# Reading a nanobody interface with a DUF2007 protein, substitution by substitution

The target is a DUF2007 domain-containing protein from Bacteroidota; the sequence shown may be just one domain of it.

Target sequence: MENENWVKVFSSNQEYLVEITKSILQDEDIDAVIINKKDSAYLFGECELYVEKENALVALNLISKIESE

The binder is a 125-residue nanobody with three binding loops, CDR1 to CDR3.

Starting sequence: QVQLVESGGGSVQAGGSLRLSCAASGSDIRKYNFGWFRQAPGKEREGVAALLAVFGSTYYANSVKGRFTVSLDNAKNTVYLQMNSLKPEDTALYYCAARRFGLKITINPEKYSYWGQGTQVTVSA

In silico complex, binder last:
């Protein structure tokens, strides 16, 4: 899959939170992939969530609700 | 659509303990935040305890803090309320409730959309 078509919409050092967020997006038919960057290549690193570019605005809206409620 | 069934209620003398259970089904429980509520006769439903499992965070009404503990067992899809040092004023119909997953923790009943039928707790002097 082309890297230019996928954009980061969420990140957290809590892997479980990223997994829940992915599942919520998938319920809305938004394909999402997790990239875990918590390894030694990044001193702190986070677990990151990506969606296809065409879904980014809808995904960000859903994520905003999770964060504010 | 999450469905909630409470159990574990009963009668106990003051100072006793009870553990309530709330079996959750019909949906992935990770997508919900859970709370316990109660309603005594002639009174409004009030929040007792809430759990934000992703951070291990809990919040309790002042009247139960230090005596009640809320927890979640993901393997059993069950939310618990451990009630210790029970008092007659704890007598009420206890409800388990759920709201859609979010990062805020609250015991405001208006924020909860899914409710069980309740289990009666009676504490005698």
């Amino acid at each position: 899959m082309e890297n230019e078509n996928w954009v980061k919409v969420f990140s957290s050092n809590q892997e479980y939170l990223v997994e829940i967020t992915k599942s919520i997006l998938q319920d809305e038919d938004i394909d999402a992939v997790i990239i875990n960057k918590k390894d030694s290549a990044y001193l702190f690193g986070e677990c990151e969530l990506y969606v296809e570019k065409e879904n980014a605005l809808v995904a960000l809206n859903l994520i905003s609700k999770i964060e504010s409620e | 659509q999450v469905q909630l069934v409470e159990s574990g209620g009963g009668s106990v003398q003051a100072g006793g303990s009870l553990r309530l259970s709330c079996a959750a089904s019909g949906s992935d429980i990770r997508k919900y935040n859970f709370g316990w509520f109660r309603q005594a006769p002639g009174k409004e439903r009030e929040g007792v305890a809430a759990l934000l499992a992703v951070f291990g965070s809990t919040y309790y009404a002042n009247s139960v803090k230090g005596r009640f503990t809320v927890s979640l067992d993901n393997a059993k899809n069950t939310v618990y309320l451990q009630m210790n040092s029970l008092k007659p004023e704890d007598t009420a119909l206890y409800y388990c409730a759920a709201r859609r997953f979010g990062l805020k923790i609250t015991i405001n009943p208006e924020k909860y959309s899914y409710w069980g039928q309740g289990t009666q707790v009676t504490v005698s002097a």

The target site is mostly helical. One stretch supplies Y16, L17, I20, S23, I24 and D27, another supplies K65, I66, E67 and S68, and Q14 and E69 lie in loops. Numbering runs sequentially along each chain and follows no antibody scheme.

Every structure and outcome here is computed, and none has been confirmed by experiment. Substitutions are always in the binder, and each round is built on and compared with the incumbent, the best design so far. Only substitutions from a round that improves on it are carried forward.

## Round 1: R30F

Introduce R30F and what you get is a decline in predicted binding. In CDR1, R30 rests against target I20, whereas the phenylalanine variant cannot be placed reliably. A rigid ring may fit here less well than a flexible chain.

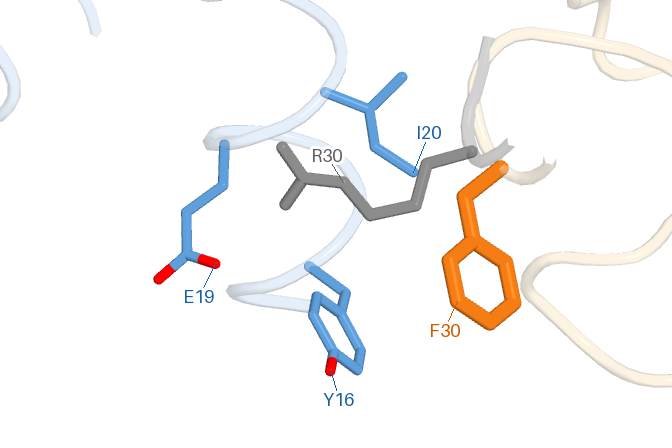
R30F near target Y16, E19 and I20, with the old side chain gray, the new one orange and target residues blue. In every panel, a dashed line is a polar contact in that particular model; the discussion ignores those that don't recur across predictions.

## Round 2: L103F

L103F is predicted to leave the binder holding the target less tightly. L103, in CDR3, lies against target I66 and E67, and its backbone hydrogen-bonds to those of I66 and E69. With phenylalanine the binding mode becomes uncertain, perhaps because the larger ring strains that pairing.

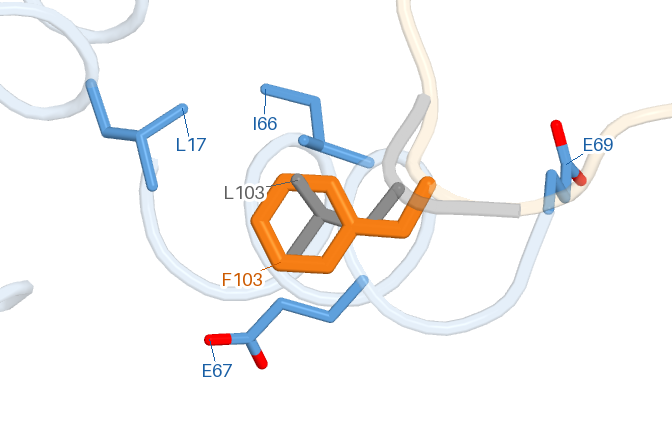
L103F beside target L17, I66, E67 and E69.

## Round 3: L103I

The L103I variant is expected to bind far worse. No dependable arrangement replaces leucine's contacts with target I66, E67 and E69. Isoleucine is the same size as leucine but branches closer to the backbone, which suggests that shape matters here as well as hydrophobicity.

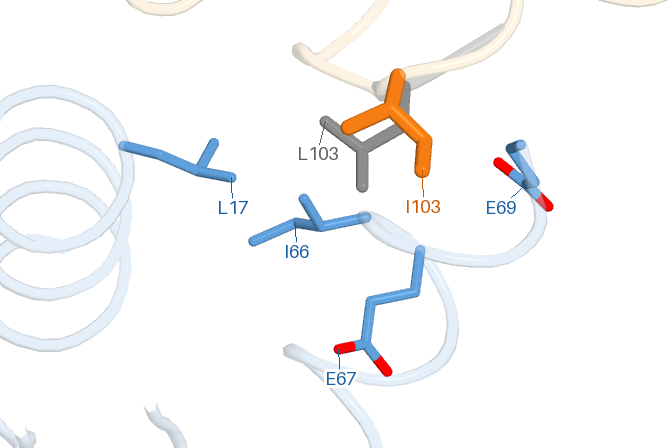
L103I beside target L17, I66, E67 and E69.

## Round 4: G102A

G102A is classed as strongly reducing predicted affinity. G102 in CDR3 only grazes target I66 and E69, yet adding a methyl group leaves the complex ill-defined. Glycine may permit a backbone bend or a close approach that a side chain hinders.

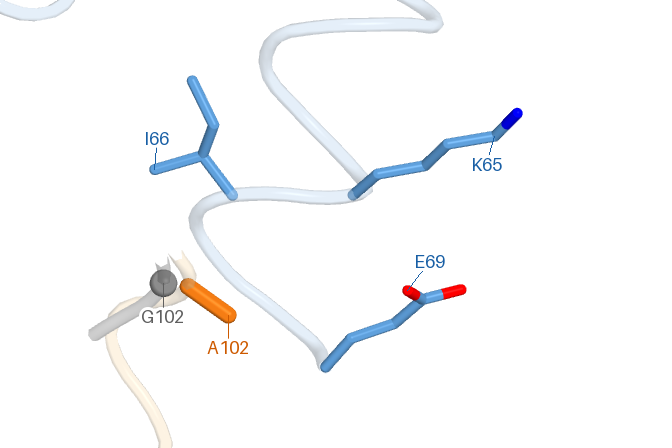
G102A near target K65, I66 and E69.

## Round 5: N108K

The modelled complex bearing N108K is about as tight as the incumbent's. Neither residue at this CDR3 position keeps in contact with the target, which probably explains why the added charge matters little. N108 stays.

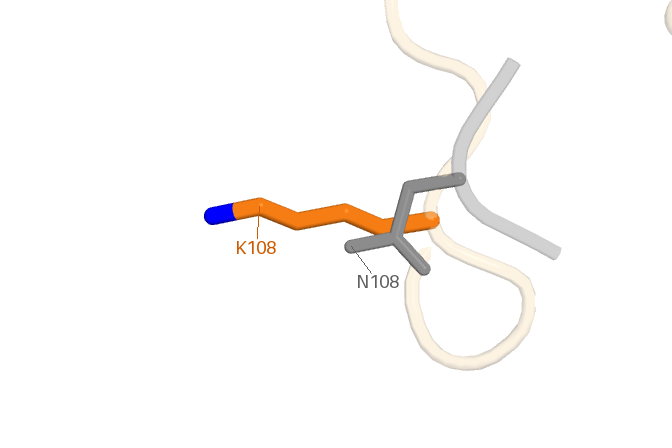
N108K, with no target residue close enough to draw.

## Round 6: F55W and F101V

F55W with F101V marks a large predicted regression from the incumbent. Beforehand, F55 in CDR2 meets target Q14, while F101 in CDR3 covers the target's hydrophobic patch of L17, I20, I24 and I66. The variant finds no convincing position. Valine may be too short or tryptophan too bulky; the pair cannot tell us which.

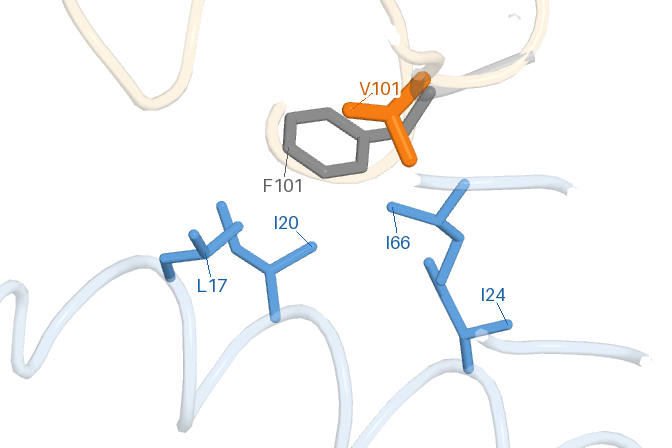
F101V laid onto the earlier design's pose, with target L17, I20, I24 and I66.

## Round 7: F55L and F101L

Introduce F55L and F101L, and predicted binding improves. Position 55 shifts from target Q14 to Y16, and L101 keeps target I24 and I66 while giving up L17 and I20. Elsewhere, binder K31 trades its packing against target D27 for I24, keeping its salt bridge to D27, and binder R99 gains a salt bridge to target E69.

The smaller, still hydrophobic leucines may let the loops settle more comfortably, though neither can be credited alone. Both enter the new incumbent.

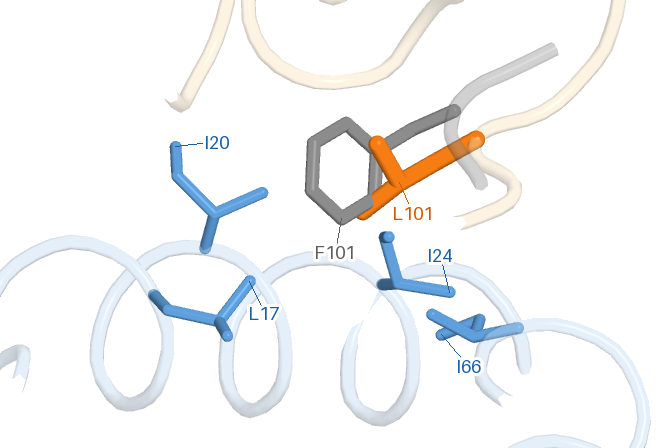
F101L among target L17, I20, I24 and I66.

## Round 8: L101A

L101A is expected to leave the binder attached far less tightly. L101 reaches target I24 and I66, but with alanine no clear binding mode emerges. A methyl group is probably too short to cover these hydrophobic side chains.

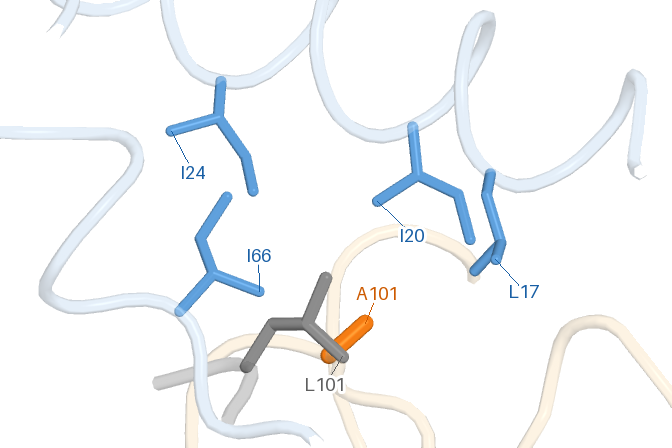
L101A among target L17, I20, I24 and I66.

## Round 9: V54L

The V54L variant binds far worse in the prediction. V54, in CDR2, nestles against target Y16, L17 and I20, while the leucine variant has no reliable placement. The likely reading is a snug space that suits compact valine and cannot take a longer chain.

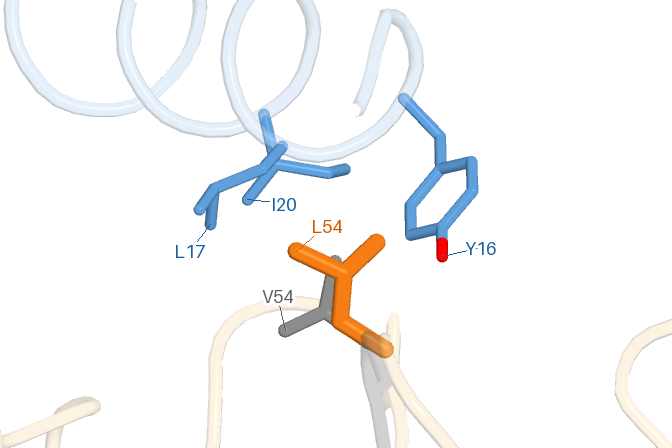
V54L laid onto the earlier design's pose, with target Y16, L17 and I20.

## Round 10: D28N and K31L

Together, D28N and K31L rate as sharply lowering computed affinity. In CDR1, D28 merely brushes target I20, but K31 hydrogen-bonds to target S23, lies along S23 and I24, and forms a salt bridge with D27. The variant's position is unresolved. Leucine can make neither polar interaction, so K31L is the natural suspect, although it is not tested alone.

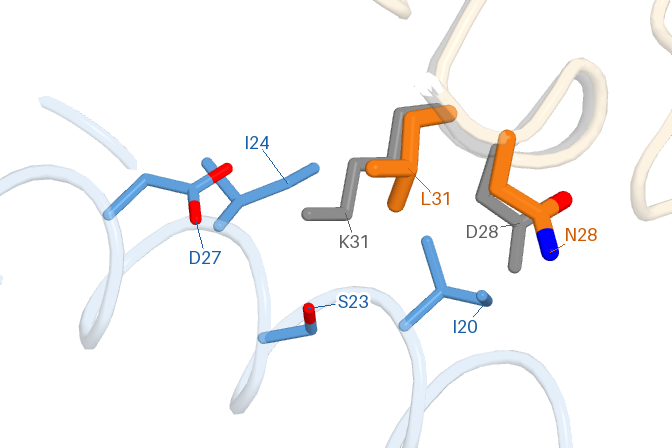
K31L and D28N laid onto the earlier design's pose, with target I20, S23, I24 and D27.

## Round 11: D28V and L55V

The complex bearing D28V and L55V is predicted to be far looser than the incumbent's. D28 sits at the edge of target I20 and L55 leans on target Y16; with the two valines, the model gives no trustworthy contacts. Shorter reach at 55, lost charge at 28, or both could be responsible.

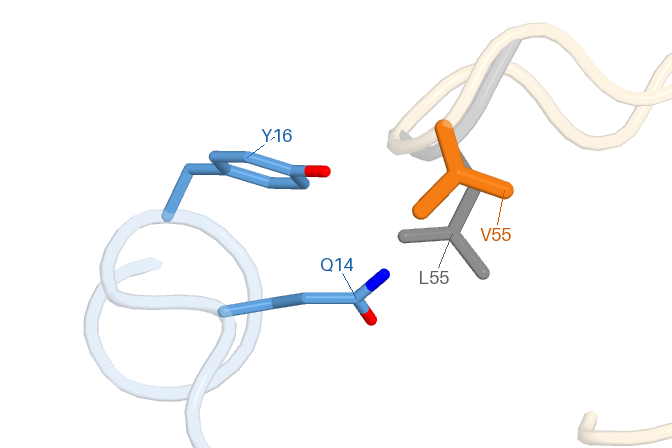
L55V laid onto the earlier design's pose, with target Q14 and Y16.

## Round 12: R99K

R99K registers as a large predicted improvement on the incumbent. In CDR3, R99 forms a salt bridge with target E69, whereas K99 hardly reaches that residue. Binder L55, meanwhile, picks up target Q14.

These contacts do not readily explain so large a gain. Lysine keeps the positive charge with a smaller head group, which might let the loop sit better. K99 is carried forward.

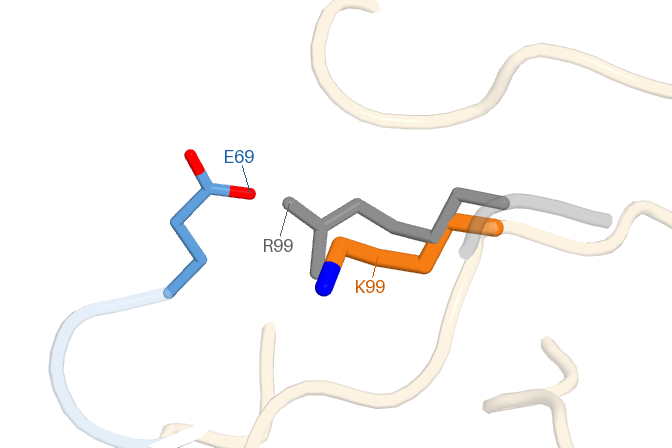
R99K near target E69.

## Round 13: G102R and L103F

Introduce G102R with L103F and you get a steep decline in predicted binding. Where glycine made only glancing contact, R102 presses against target K65 and E69 and forms a salt bridge with E69. F103 retains leucine's contacts with target L17, I66 and E67 but loses the backbone hydrogen bond to E69, and binder L55 loses target Q14.

New side-chain contacts apparently cannot make up for disturbed backbone pairing, a reading consistent with rounds 2 and 4.

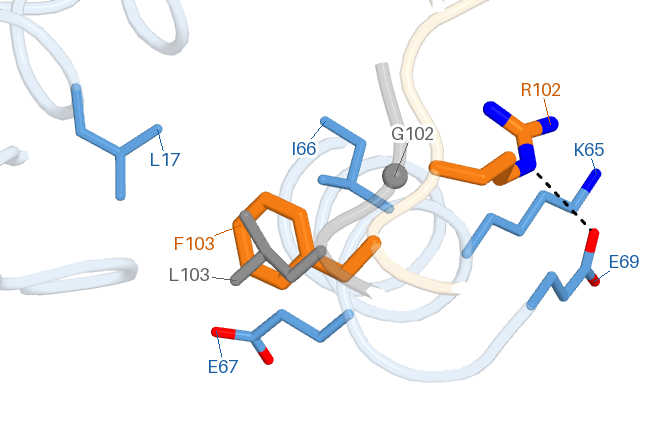
L103F and G102R with target L17, K65, I66, E67 and E69.

## Round 14: L55I and L101Q

L55I and L101Q are computed to leave the binder gripping far less tightly. In the incumbent, L55 touches target Q14 and L101 sits on target I24 and I66; the variant has no well-defined docking. Burying a polar amide on that hydrophobic patch is plausibly costly, though the altered branching at 55 may contribute.

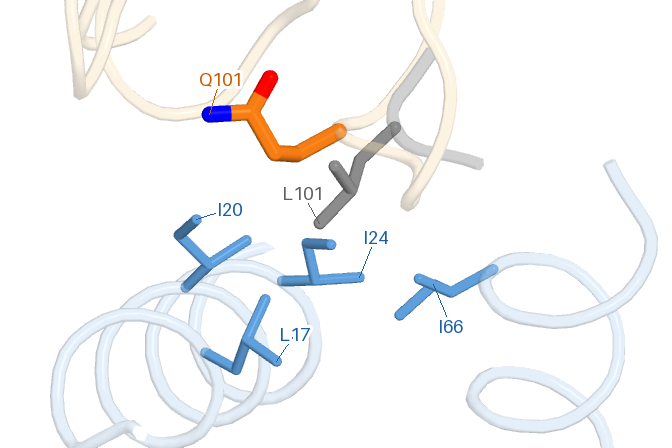
L101Q among target L17, I20, I24 and I66.

## Round 15: D28N and R30K

The variant with D28N and R30K is predicted to bind worse. N28 loses aspartate's faint contact with target I20, while K30 lies against I20 as arginine does. Such small differences leave the decline unexplained.

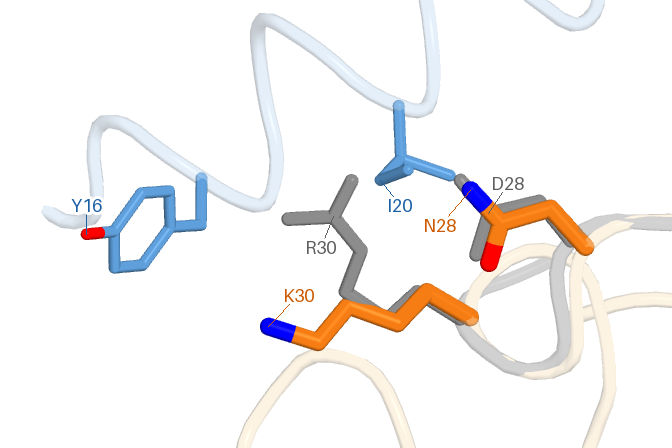
R30K and D28N near target Y16 and I20.

## Round 16: D28Y

D28Y is classed as affinity-reducing in the model. Tyrosine makes real contact with target I20, which aspartate only skims, but binder K31 loses its packing against target S23. The ring may gain its foothold by shifting CDR1, or aspartate may help to shape that loop.

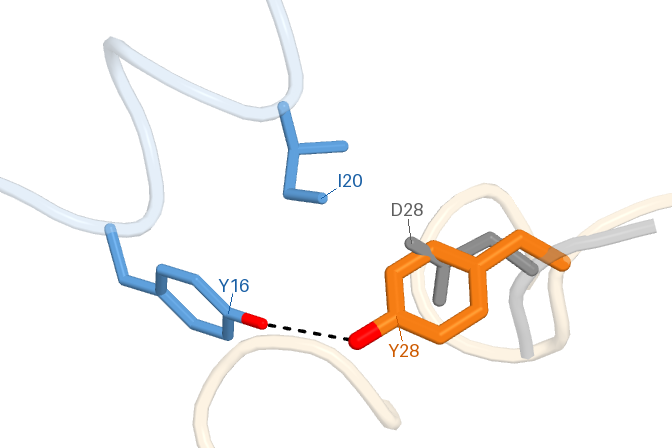
D28Y near target Y16 and I20.

## Round 17: R30D and K31P

With R30D and K31P, the complex is expected to be far looser than the incumbent's. R30 meets target I20 and K31 engages target S23, I24 and D27, but the variant cannot be positioned with any certainty. Aspartate is a poor partner for a hydrophobic surface, and proline removes lysine's charge while constraining the backbone, so either could do harm.

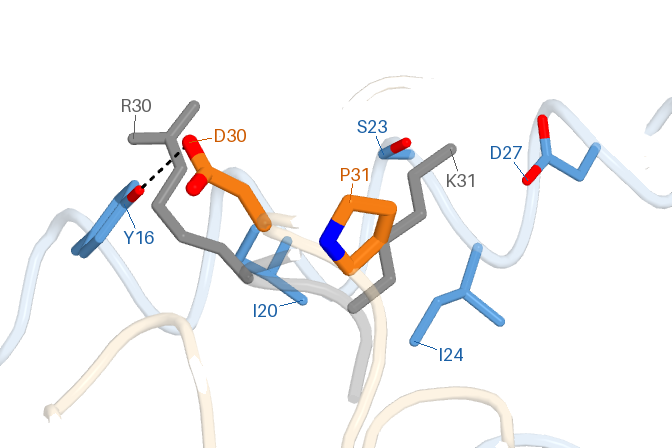
K31P and R30D with target Y16, I20, S23, I24 and D27.

## Round 18: R30M and K104R

R30M with K104R comes out as a predicted improvement on the incumbent. M30 keeps the contact with target I20 and adds Y16. In CDR3, R104 does what lysine did, lying against target S68 and E69 with a backbone hydrogen bond to E69. Binder R100 also comes close to target K65, a potentially repulsive pairing of like charges.

Flexible, uncharged methionine plausibly suits this hydrophobic surface, but its effect cannot be separated from that of K104R. Both are kept.

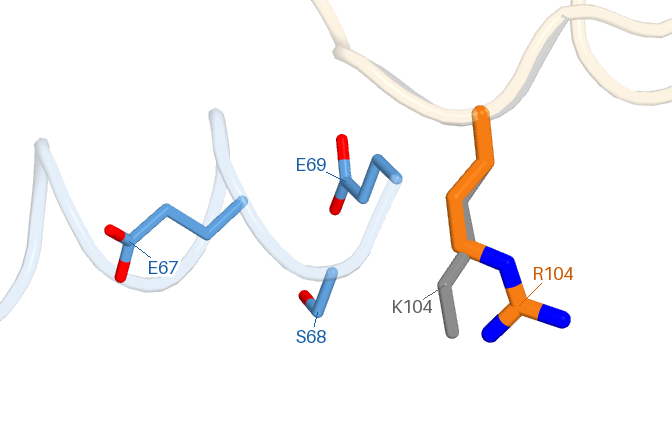
K104R beside target E67, S68 and E69.

## The resulting design

The best design overall carries R30M, F55L, R99K, F101L and K104R. It is predicted to bind far better than the starting nanobody, and its interface is modelled with confidence.

Final sequence: QVQLVESGGGSVQAGGSLRLSCAASGSDIMKYNFGWFRQAPGKEREGVAALLAVLGSTYYANSVKGRFTVSLDNAKNTVYLQMNSLKPEDTALYYCAAKRLGLRITINPEKYSYWGQGTQVTVSA

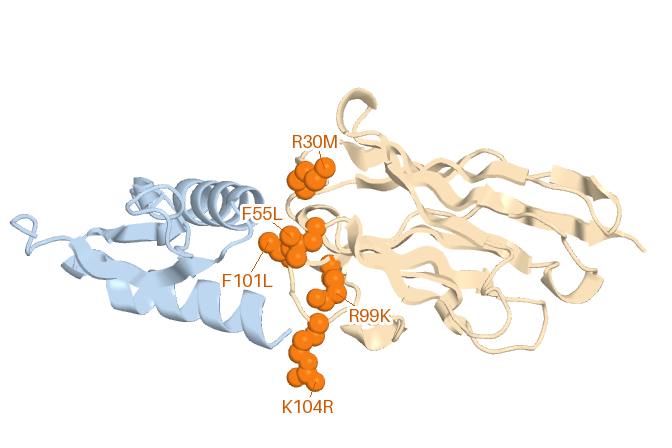
The whole final complex, with the target pale blue, the binder pale orange and side chains that differ from the start as orange spheres.

## What this target wants

The predictions favor moderately sized, nonaromatic hydrophobic side chains over target Y16, L17, I20, I24 and I66. In the binder these are flexible M30, compact V54, and leucines at 101 and 103, with L55 alongside at target Q14.

Around that core, they favor binder K31 for its polar bonds to target S23 and D27, and lysine over arginine at 99. They also favor keeping binder D28 and G102, and preserving the backbone pairing of binder 103 and 104 with target I66 and E69. Either lysine or arginine at 104 maintains that pairing.

They argue against aromatic rings at binder positions 28, 30 and 103, isoleucine at 103, a longer chain at 54, a side chain at 102 and truncation at 101. On the weaker evidence of paired substitutions, they also discourage a polar residue at 101 and the loss of K31. Throughout, predicted binding seems to depend more on precise fit than on added contacts.